Substitutions in a nanobody against an HTH cro/C1-type domain-containing protein

The target was an HTH cro/C1-type domain-containing protein from Bacteroidota.

Target sequence: MSTNVIKKNKTKQIRLDICSQFSRVCNMDDIDLFKKNLGKRIAQLREERGLTQPNLGALINKDFQSISRIENGHVNASGYILKQIADALKVSMNDLFDFDSTID

Starting nanobody, numbered sequentially along the chain: QVQLVESGGGLVQAGGSLRLSCAASGSTSSIYLMGWYRQAPGKQREVVATSTIEGFTNYADSVKGRFTISRDNDKNTVDLQMNNLKPEDTADYYCRALLLRSGRRADRYWGQGTQVTVSS

Computed backbone of the complex, before any changes:
Amino acid sequence: MSTNVIKKNKTKQIRLDICSQFSRVCNMDDIDLFKKNLGKRIAQLREERGLTQPNLGALINKDFQSISRIENGHVNASGYILKQIADALKVSMNDLFDFDSTID
Amino acid sequence: QVQLVESGGGLVQAGGSLRLSCAASGSTSSIYLMGWYRQAPGKQREVVATSTIEGFTNYADSVKGRFTISRDNDKNTVDLQMNNLKPEDTADYYCRALLLRSGRRADRYWGQGTQVTVSS
Repeated sequence: MSTNVIKKNKTKQIRLDICSQFSRVCNMDDIDLFKKNLGKRIAQLREERGLTQPNLGALINKDFQSISRIENGHVNASGYILKQIADALKVSMNDLFDFDSTID
Repeated sequence: QVQLVESGGGLVQAGGSLRLSCAASGSTSSIYLMGWYRQAPGKQREVVATSTIEGFTNYADSVKGRFTISRDNDKNTVDLQMNNLKPEDTADYYCRALLLRSGRRADRYWGQGTQVTVSS
């Protein structure tokens, strides 16, 4: 009942514990959001071009599981891999990071 | 800037075949993807088959093994060979082109459509 329920106590107790580890946990929230937004953007650009994940992987010499992990926000892809993706999708790096242009 | 003209639609009995053709004209040098989409009455438009400039082809699961897309980059045409047609293939079929221009925007063009009716 005690510590786990106190963690359920929820937002205040959990935030205090997280902020005591702030450099790691608050950065992780930002990193998780970045990875998810980047993954969605890559999937959007890929699908707009009629490419499957295996197709995109073939263009950059990666298997589709690597593309899937990136698109699902599970990994923080290296700058080199992101450059290869941008080139394969025929967009600039600025376009790749433009998470708010989903309407286009 | 790009016009798409479809042909080849019509009425066919189930089990039959049709070949759709689409020709692009105008400023065609930037065409990246050509493909076929369809819309049955009361349904959303859905992808049937696509072909990219790199030569990737992709098919809806419902048509795999029955339909074959082919693309001629020199003539800027895309054809759809439809075999073993079923009544559920009845729809308006639309040609689509996607152009990747310099800059960030992809331009999308549609043909006017051609009707395919498959009778039982």

All structures and binding effects described here were computed, and none was measured.

The first step made the binder substitutions Leu100→Tyr/Arg104→His in the CDR3 loop, and their predicted effect on binding was unfavorable. Leu100 had rested against target Arg49 and Lys90, whose long hydrocarbon stems offer a surface for nonpolar side chains. Arg104 had formed a salt bridge with target Asp95, which a shorter, mostly neutral histidine would struggle to keep. The variant could not be placed reliably on the target, and the starting design remained the template, the best design so far.

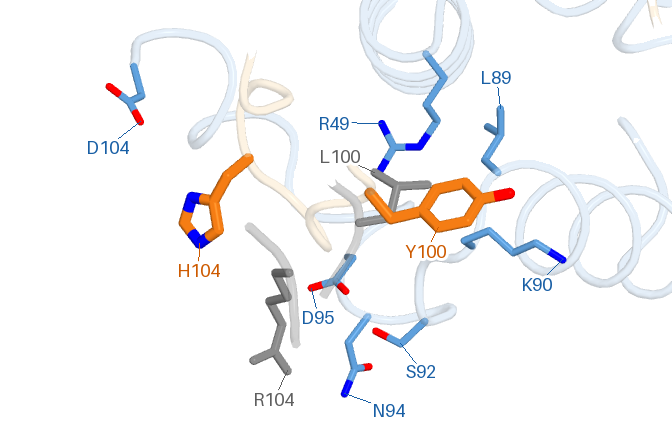
Leu100→Tyr/Arg104→His near target Arg49, Lys90 and Asp95, with old side chains in gray, new ones in orange and target residues in blue. Dashes in these pictures mark polar contacts in a single prediction; the text counts only contacts that most of the models share.

The Thr52→Ile/Leu98→Pro variant's predicted affinity sank below the template's. Binder Thr52, in CDR2, had grazed target Arg49, Gly50 and Leu51, while Leu98, in CDR3, had packed against Arg49. Proline restricts the backbone and may have distorted CDR3, but no dependable pose emerged and neither substitution was isolated.

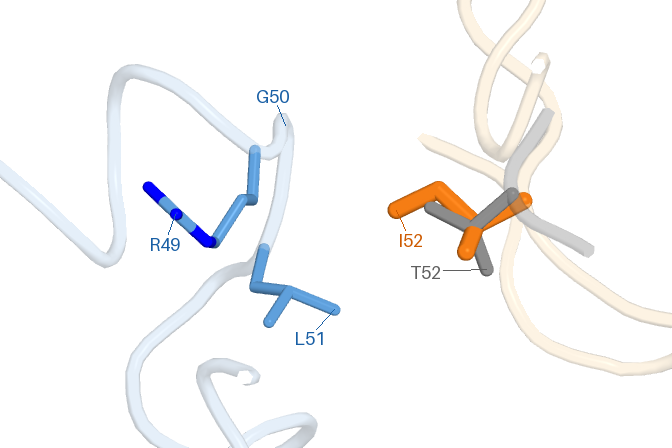
Thr52→Ile, overlaid on the template's pose, beside target Arg49, Gly50 and Leu51.

Compared with the template, the binder carrying Ile53→Ser showed a large gain in predicted affinity. Neither side chain at this CDR2 position held a steady contact with the target. Elsewhere, however, binder Leu33 began packing against target Arg49, and binder Arg96 gained a salt bridge with target Glu48. The effect was presumably indirect, with the small polar serine perhaps letting the loops settle differently. This variant became the template.

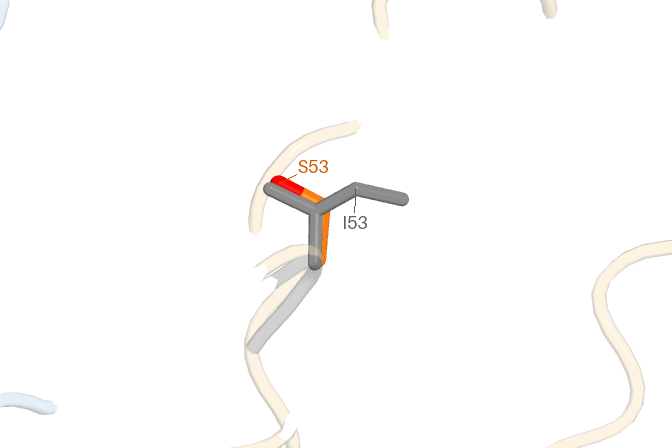
Ile53→Ser, with no target residue near enough to be drawn.

The prediction for Phe56→Met/Leu100→Arg was strongly unfavorable to binding. Binder Phe56, in CDR2, had covered target Leu51, Asn55 and Leu59, a largely nonpolar patch suited to an aromatic ring. Flexible methionine may have covered it less well, and arginine at position 100 would have faced the like charges of target Arg49 and Lys90. No reliable pose was available to check either idea.

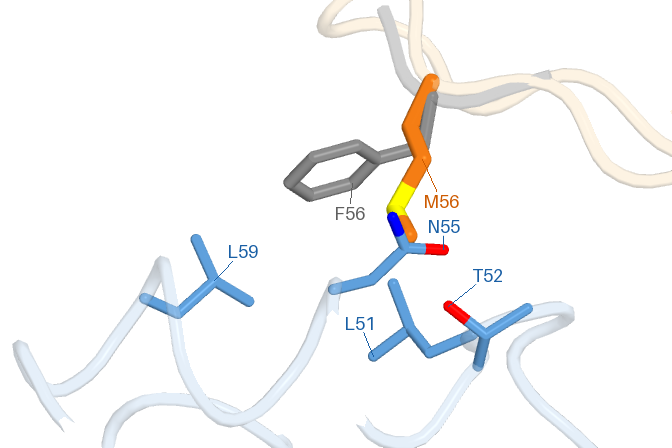
Phe56→Met, overlaid on the template's pose, near target Leu51, Asn55 and Leu59.

With Leu33→Ile/Arg105→Phe, expected affinity fell far below the template's. Binder Leu33, in CDR1, had leaned on target Arg49, and Arg105, in CDR3, had hydrogen-bonded to target Ser101. Isoleucine branches closer to the backbone, and phenylalanine's side chain cannot donate such a bond. Either might explain why the binding mode became uncertain.

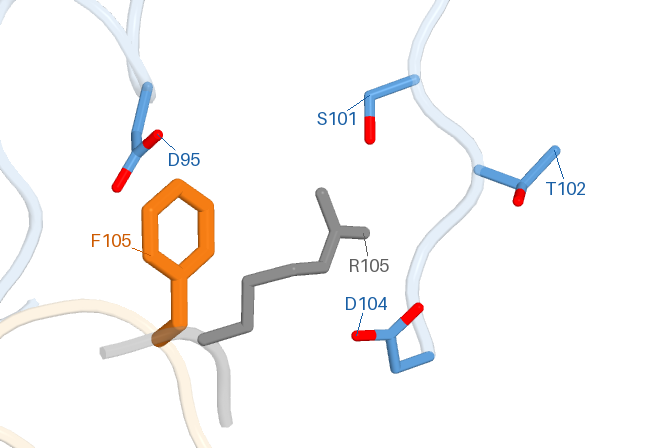
Arg105→Phe, overlaid on the template's pose, near target Asp95, Ser101 and Asp104.

Relative to the template, Leu100→Trp/Arg105→His brought a large loss of modelled affinity. The substitutions put at risk both the packing against target Arg49 and Lys90 and the hydrogen bond to target Ser101, and left no trustworthy pose. Tryptophan, like tyrosine earlier, may have been too bulky for position 100, although each came paired with the loss of an arginine.

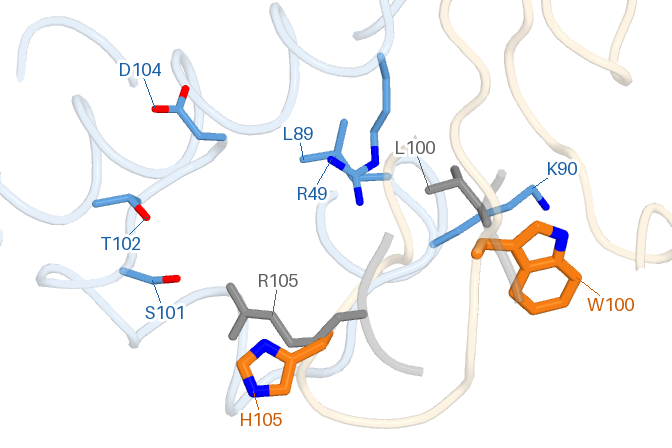
Leu100→Trp/Arg105→His with target Arg49, Lys90, Ser101 and Asp104.

The next step, Ala106→His in CDR3, had a strongly unfavorable predicted effect on binding. Alanine had only brushed target Arg49, and histidine instead brushed target Asp104, while the salt bridge from binder Arg96 to target Glu48 disappeared. The larger ring probably shifted the loop or the way the binder sat, suggesting that even a residue with little direct contact can have a size limit.

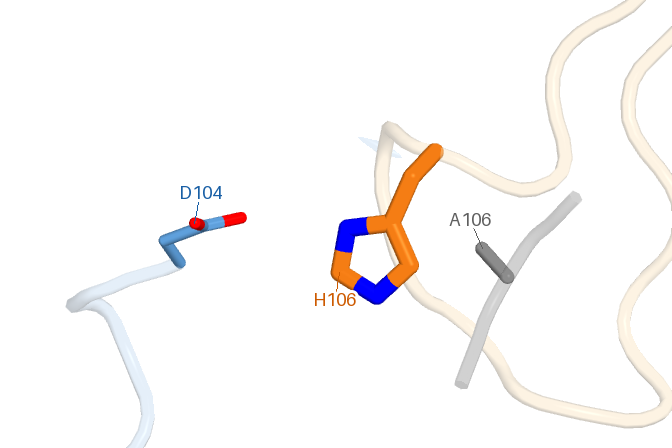
Ala106→His near target Asp104, with the template overlaid on the variant's pose.

The Leu98→Val/Arg105→Ser variant's computed affinity dropped far below the template's. Binder Leu98 had lain against target Glu48 and Arg49, and Arg105 had reached target Ser101. Both replacements are shorter and may have failed to span those gaps, though the variant's own contacts could not be established.

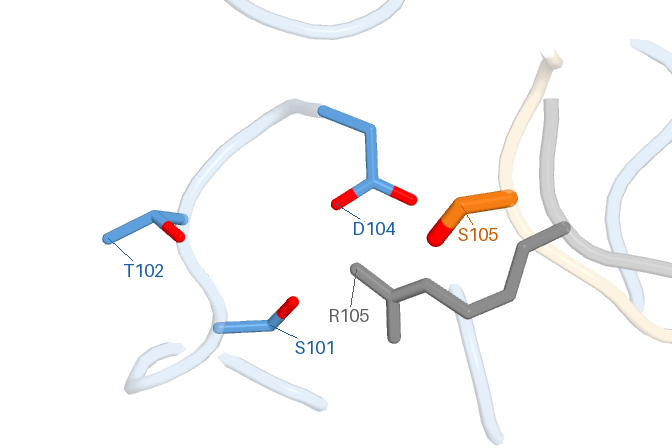
Arg105→Ser, overlaid on the template's pose, near target Ser101, Thr102 and Asp104.

Against the template, the binder carrying Tyr32→Ser/Leu100→Trp showed a large loss of predicted affinity. Tyr32, in CDR1, and Leu100 had both packed against target Arg49 and Lys90. Adding a ring at one position apparently did not make up for removing one at the other, and no convincing pose was found.

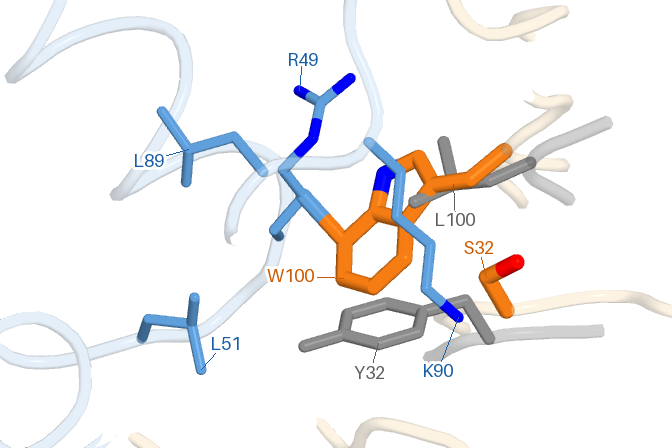
Tyr32→Ser/Leu100→Trp with target Arg49, Leu51, Leu89 and Lys90.

For Phe56→Met/Arg105→Lys, the computed effect on binding was strongly unfavorable. Lysine kept the positive charge, though not the hydrogen-bonding geometry, of the arginine that had met target Ser101. Methionine again removed the ring from target Leu51, Asn55 and Leu59. That recurrence cast suspicion on position 56, but a paired change with an uncertain pose could not settle the matter.

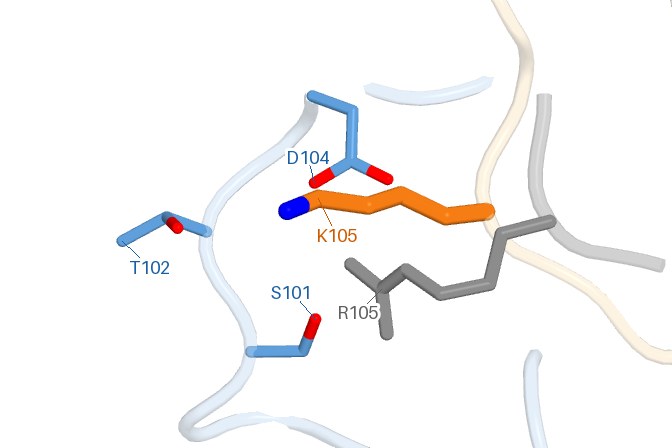
Arg105→Lys, overlaid on the template's pose, near target Ser101, Thr102 and Asp104.

The Leu33→Arg/Leu100→Ile variant's expected affinity sank far below the template's. Both leucines had packed against target Arg49, and Leu100 also against target Lys90. Isoleucine preserved the nonpolar character, whereas arginine would have brought extra length and a like charge next to Arg49. The arginine therefore seemed the likelier cause, although the complex could not be modelled with confidence.

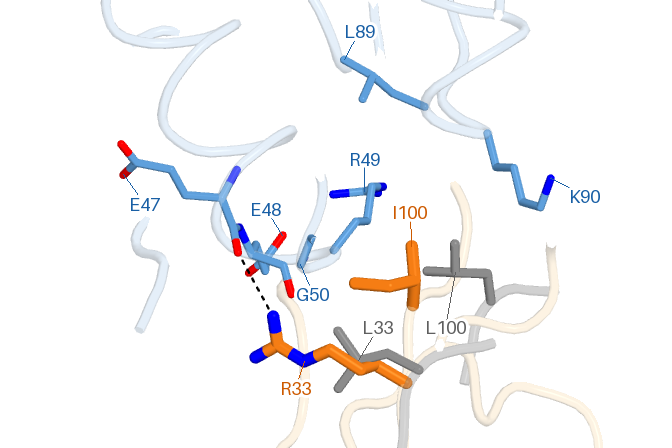
Leu33→Arg/Leu100→Ile with target Glu48, Arg49, Gly50 and Lys90.

Compared with the template, Leu98→Arg alone caused a large loss of predicted affinity. Leucine had packed against target Glu48 and Arg49, and arginine yielded no reliable pose. Pairing with the glutamate was conceivable, but the result suggested that this site rewarded a close nonpolar fit, consistent with the earlier proline and valine variants.

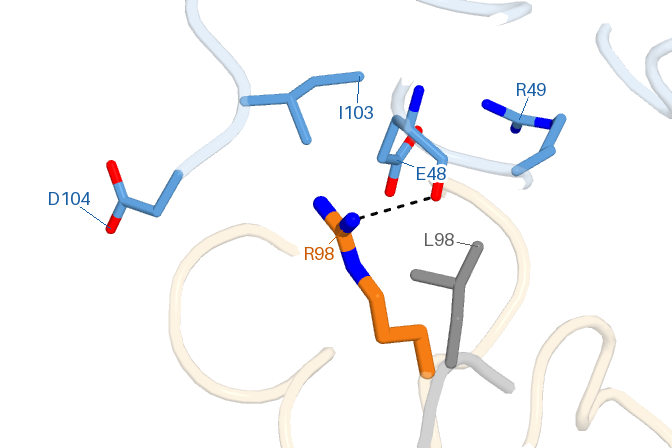
Leu98→Arg with target Glu48, Arg49, Ile103 and Asp104.

The modelled effect of Ser53→Val/Phe56→Gly on binding was strongly unfavorable. Binder Ser53 had no steady target contact, but valine restored a branched nonpolar side chain resembling the original isoleucine. Glycine left nothing to cover target Leu51, Asn55 and Leu59. Both could have contributed, and the pose was unresolved.

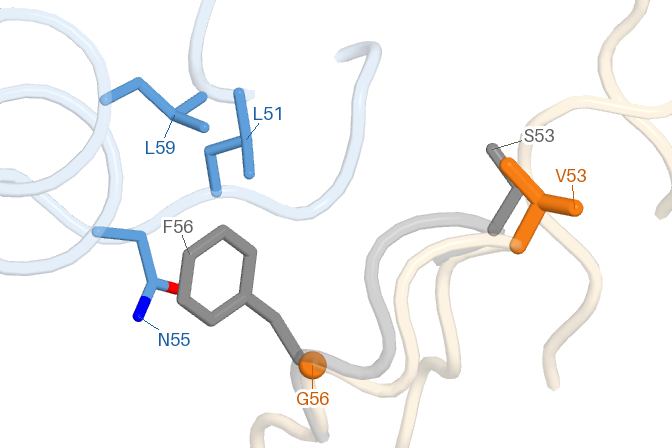
Ser53→Val/Phe56→Gly, overlaid on the template's pose, near target Leu51, Asn55 and Leu59.

With Tyr32→Asp, predicted affinity fell below the template's. Aspartate exchanged the tyrosine's packing against target Arg49 and Lys90 for a salt bridge with Lys90, and binder Glu54 gained packing against target Leu59. The new contacts apparently did not repay the lost ring, perhaps because charged groups must give up favorable interactions with water in order to pair.

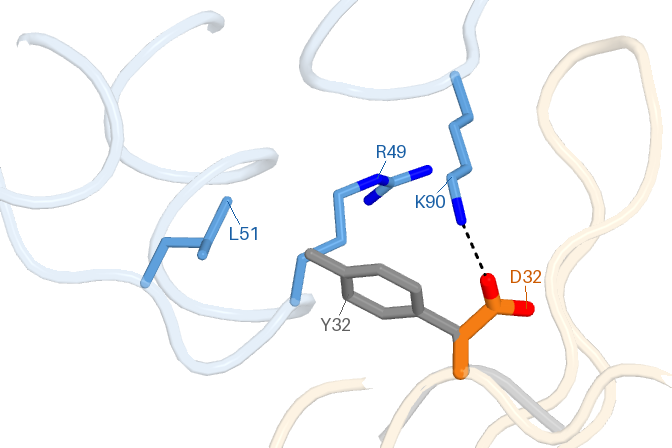
Tyr32→Asp with target Arg49, Leu51 and Lys90.

Relative to the template, the binder carrying Phe56→Leu showed a large loss of computed affinity. Phenylalanine had spanned target Leu51, Asn55 and Leu59, whereas the leucine variant had no well-defined pose. This single substitution indicated that being hydrophobic was not enough here, and that the ring's breadth and flat shape probably mattered.

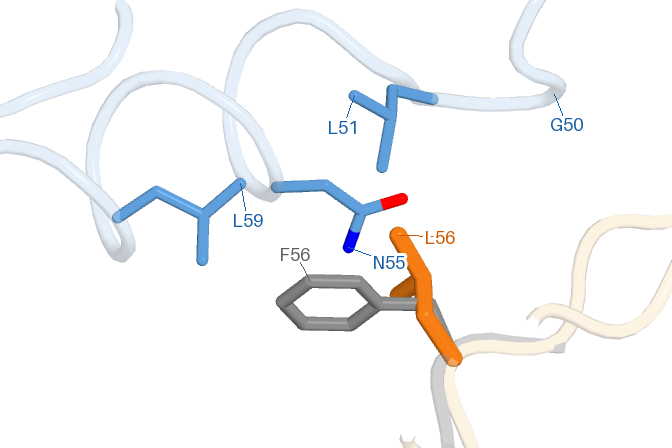
Phe56→Leu, overlaid on the template's pose, near target Gly50, Leu51, Asn55 and Leu59.

The prediction for Phe56→Leu/Ala106→Gly was strongly unfavorable to binding. Besides the loss of the ring, glycine removed the methyl group from a residue that had lightly touched target Arg49, and the pose was again uncertain. Since Phe56→Leu had done comparable harm alone, this step showed only that glycine did not rescue it.

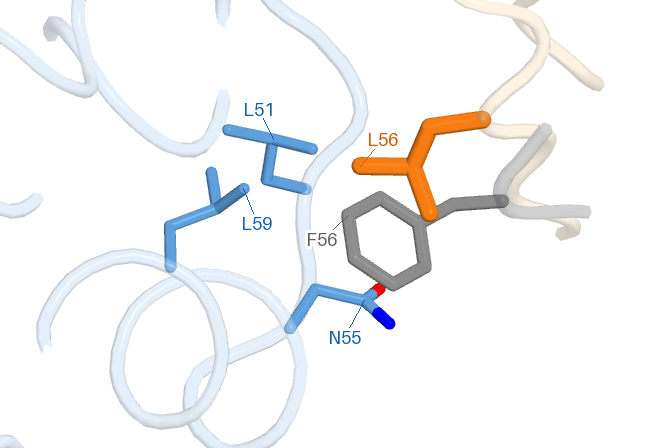
Phe56→Leu with target Leu51, Asn55 and Leu59.

The Leu33→Ala/Asp107→Glu variant's predicted affinity rose above the template's. Alanine only grazed target Arg49, and neither acidic residue at CDR3 position 107 made steady contact. However, binder Thr50 now packed against target Gly50 and hydrogen-bonded to its backbone, while binder Arg96 traded its salt bridge with target Glu48 for a bond to that residue's backbone. A smaller residue 33 may have allowed a closer approach than leucine, isoleucine or arginine did, though its contribution was not isolated. Both substitutions joined Ser53 in the template.

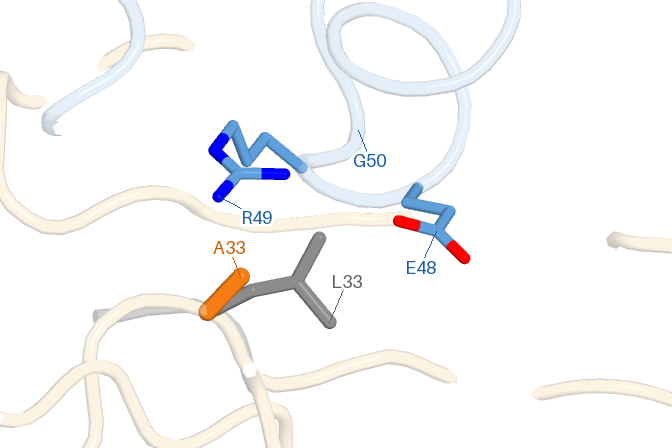
Leu33→Ala with target Glu48, Arg49 and Gly50.

Compared with that template, the binder carrying Ser30→Asn/Leu100→Ile showed a gain in predicted affinity. Position 30, in CDR1, had no steady target contact before or after. Ile100 kept the packing against target Lys90 but gave up Arg49. Binder Arg104 gained a salt bridge with target Asp87, packing against Lys90 and a hydrogen bond to the Val91 backbone. Meanwhile, binder Arg105 lost its bond to target Ser101, and binder Arg108 its packing against target Ile103. CDR3 seemed to have found a better seat, though neither substitution could be credited alone. Both were kept.

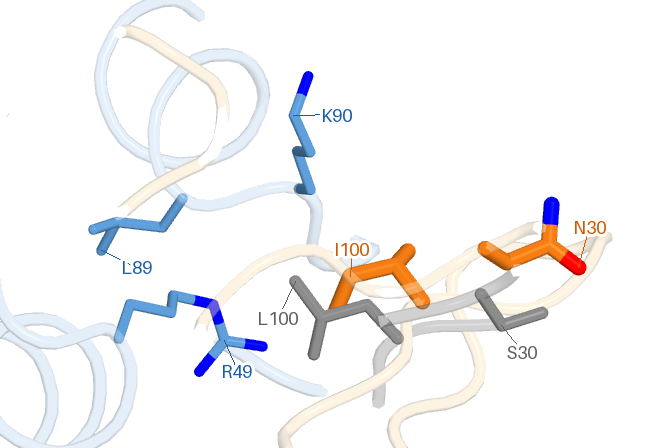
Ser30→Asn/Leu100→Ile with target Arg49, Leu89 and Lys90.

The best design overall thus carried Ser30→Asn/Leu33→Ala/Ile53→Ser/Leu100→Ile/Asp107→Glu. It was predicted to bind far better than the starting nanobody, with a confidently modelled interface.

Final sequence: QVQLVESGGGLVQAGGSLRLSCAASGSTSNIYAMGWYRQAPGKQREVVATSTSEGFTNYADSVKGRFTISRDNDKNTVDLQMNNLKPEDTADYYCRALLIRSGRRAERYWGQGTQVTVSS

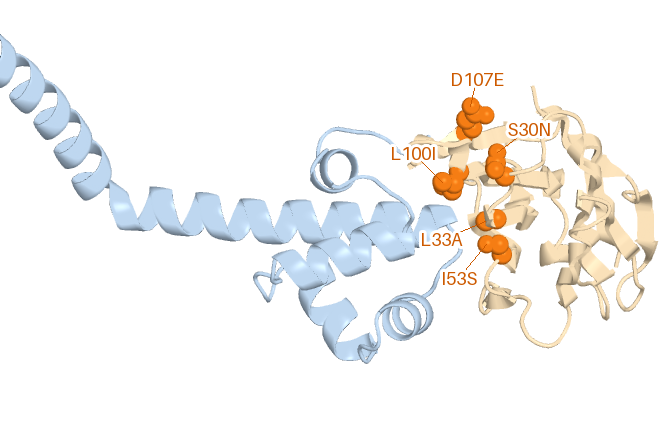
The final complex, with the target in pale blue, the binder in pale orange and side chains that differ from the start as orange spheres.

For this target, the predictions favored a binder with two aromatic anchors: Phe56 over target Leu51, Asn55 and Leu59, and Tyr32 against target Arg49 and Lys90. They also favored medium-sized aliphatic side chains in CDR3, with Leu98 against target Glu48 and Arg49 and Ile100 against Lys90. Polar contacts surrounded this packing. Binder Thr50 and Asn58 bonded to the backbone of target Gly50, and Asn58 also to target Asn55. Binder Arg96 and Arg108 held target Glu48, and binder Arg104 paired with target Asp87. Small residues were preferred in supporting positions, namely serine at 53, alanine at 106 and, less certainly, alanine at 33.

The predictions argued against giving up either aromatic ring, placing a positive charge at 98 or enlarging 106. On the weaker evidence of paired substitutions, they also disfavored aromatic residues at 100 and arginine at 33 or 100, next to the target's own positive charges.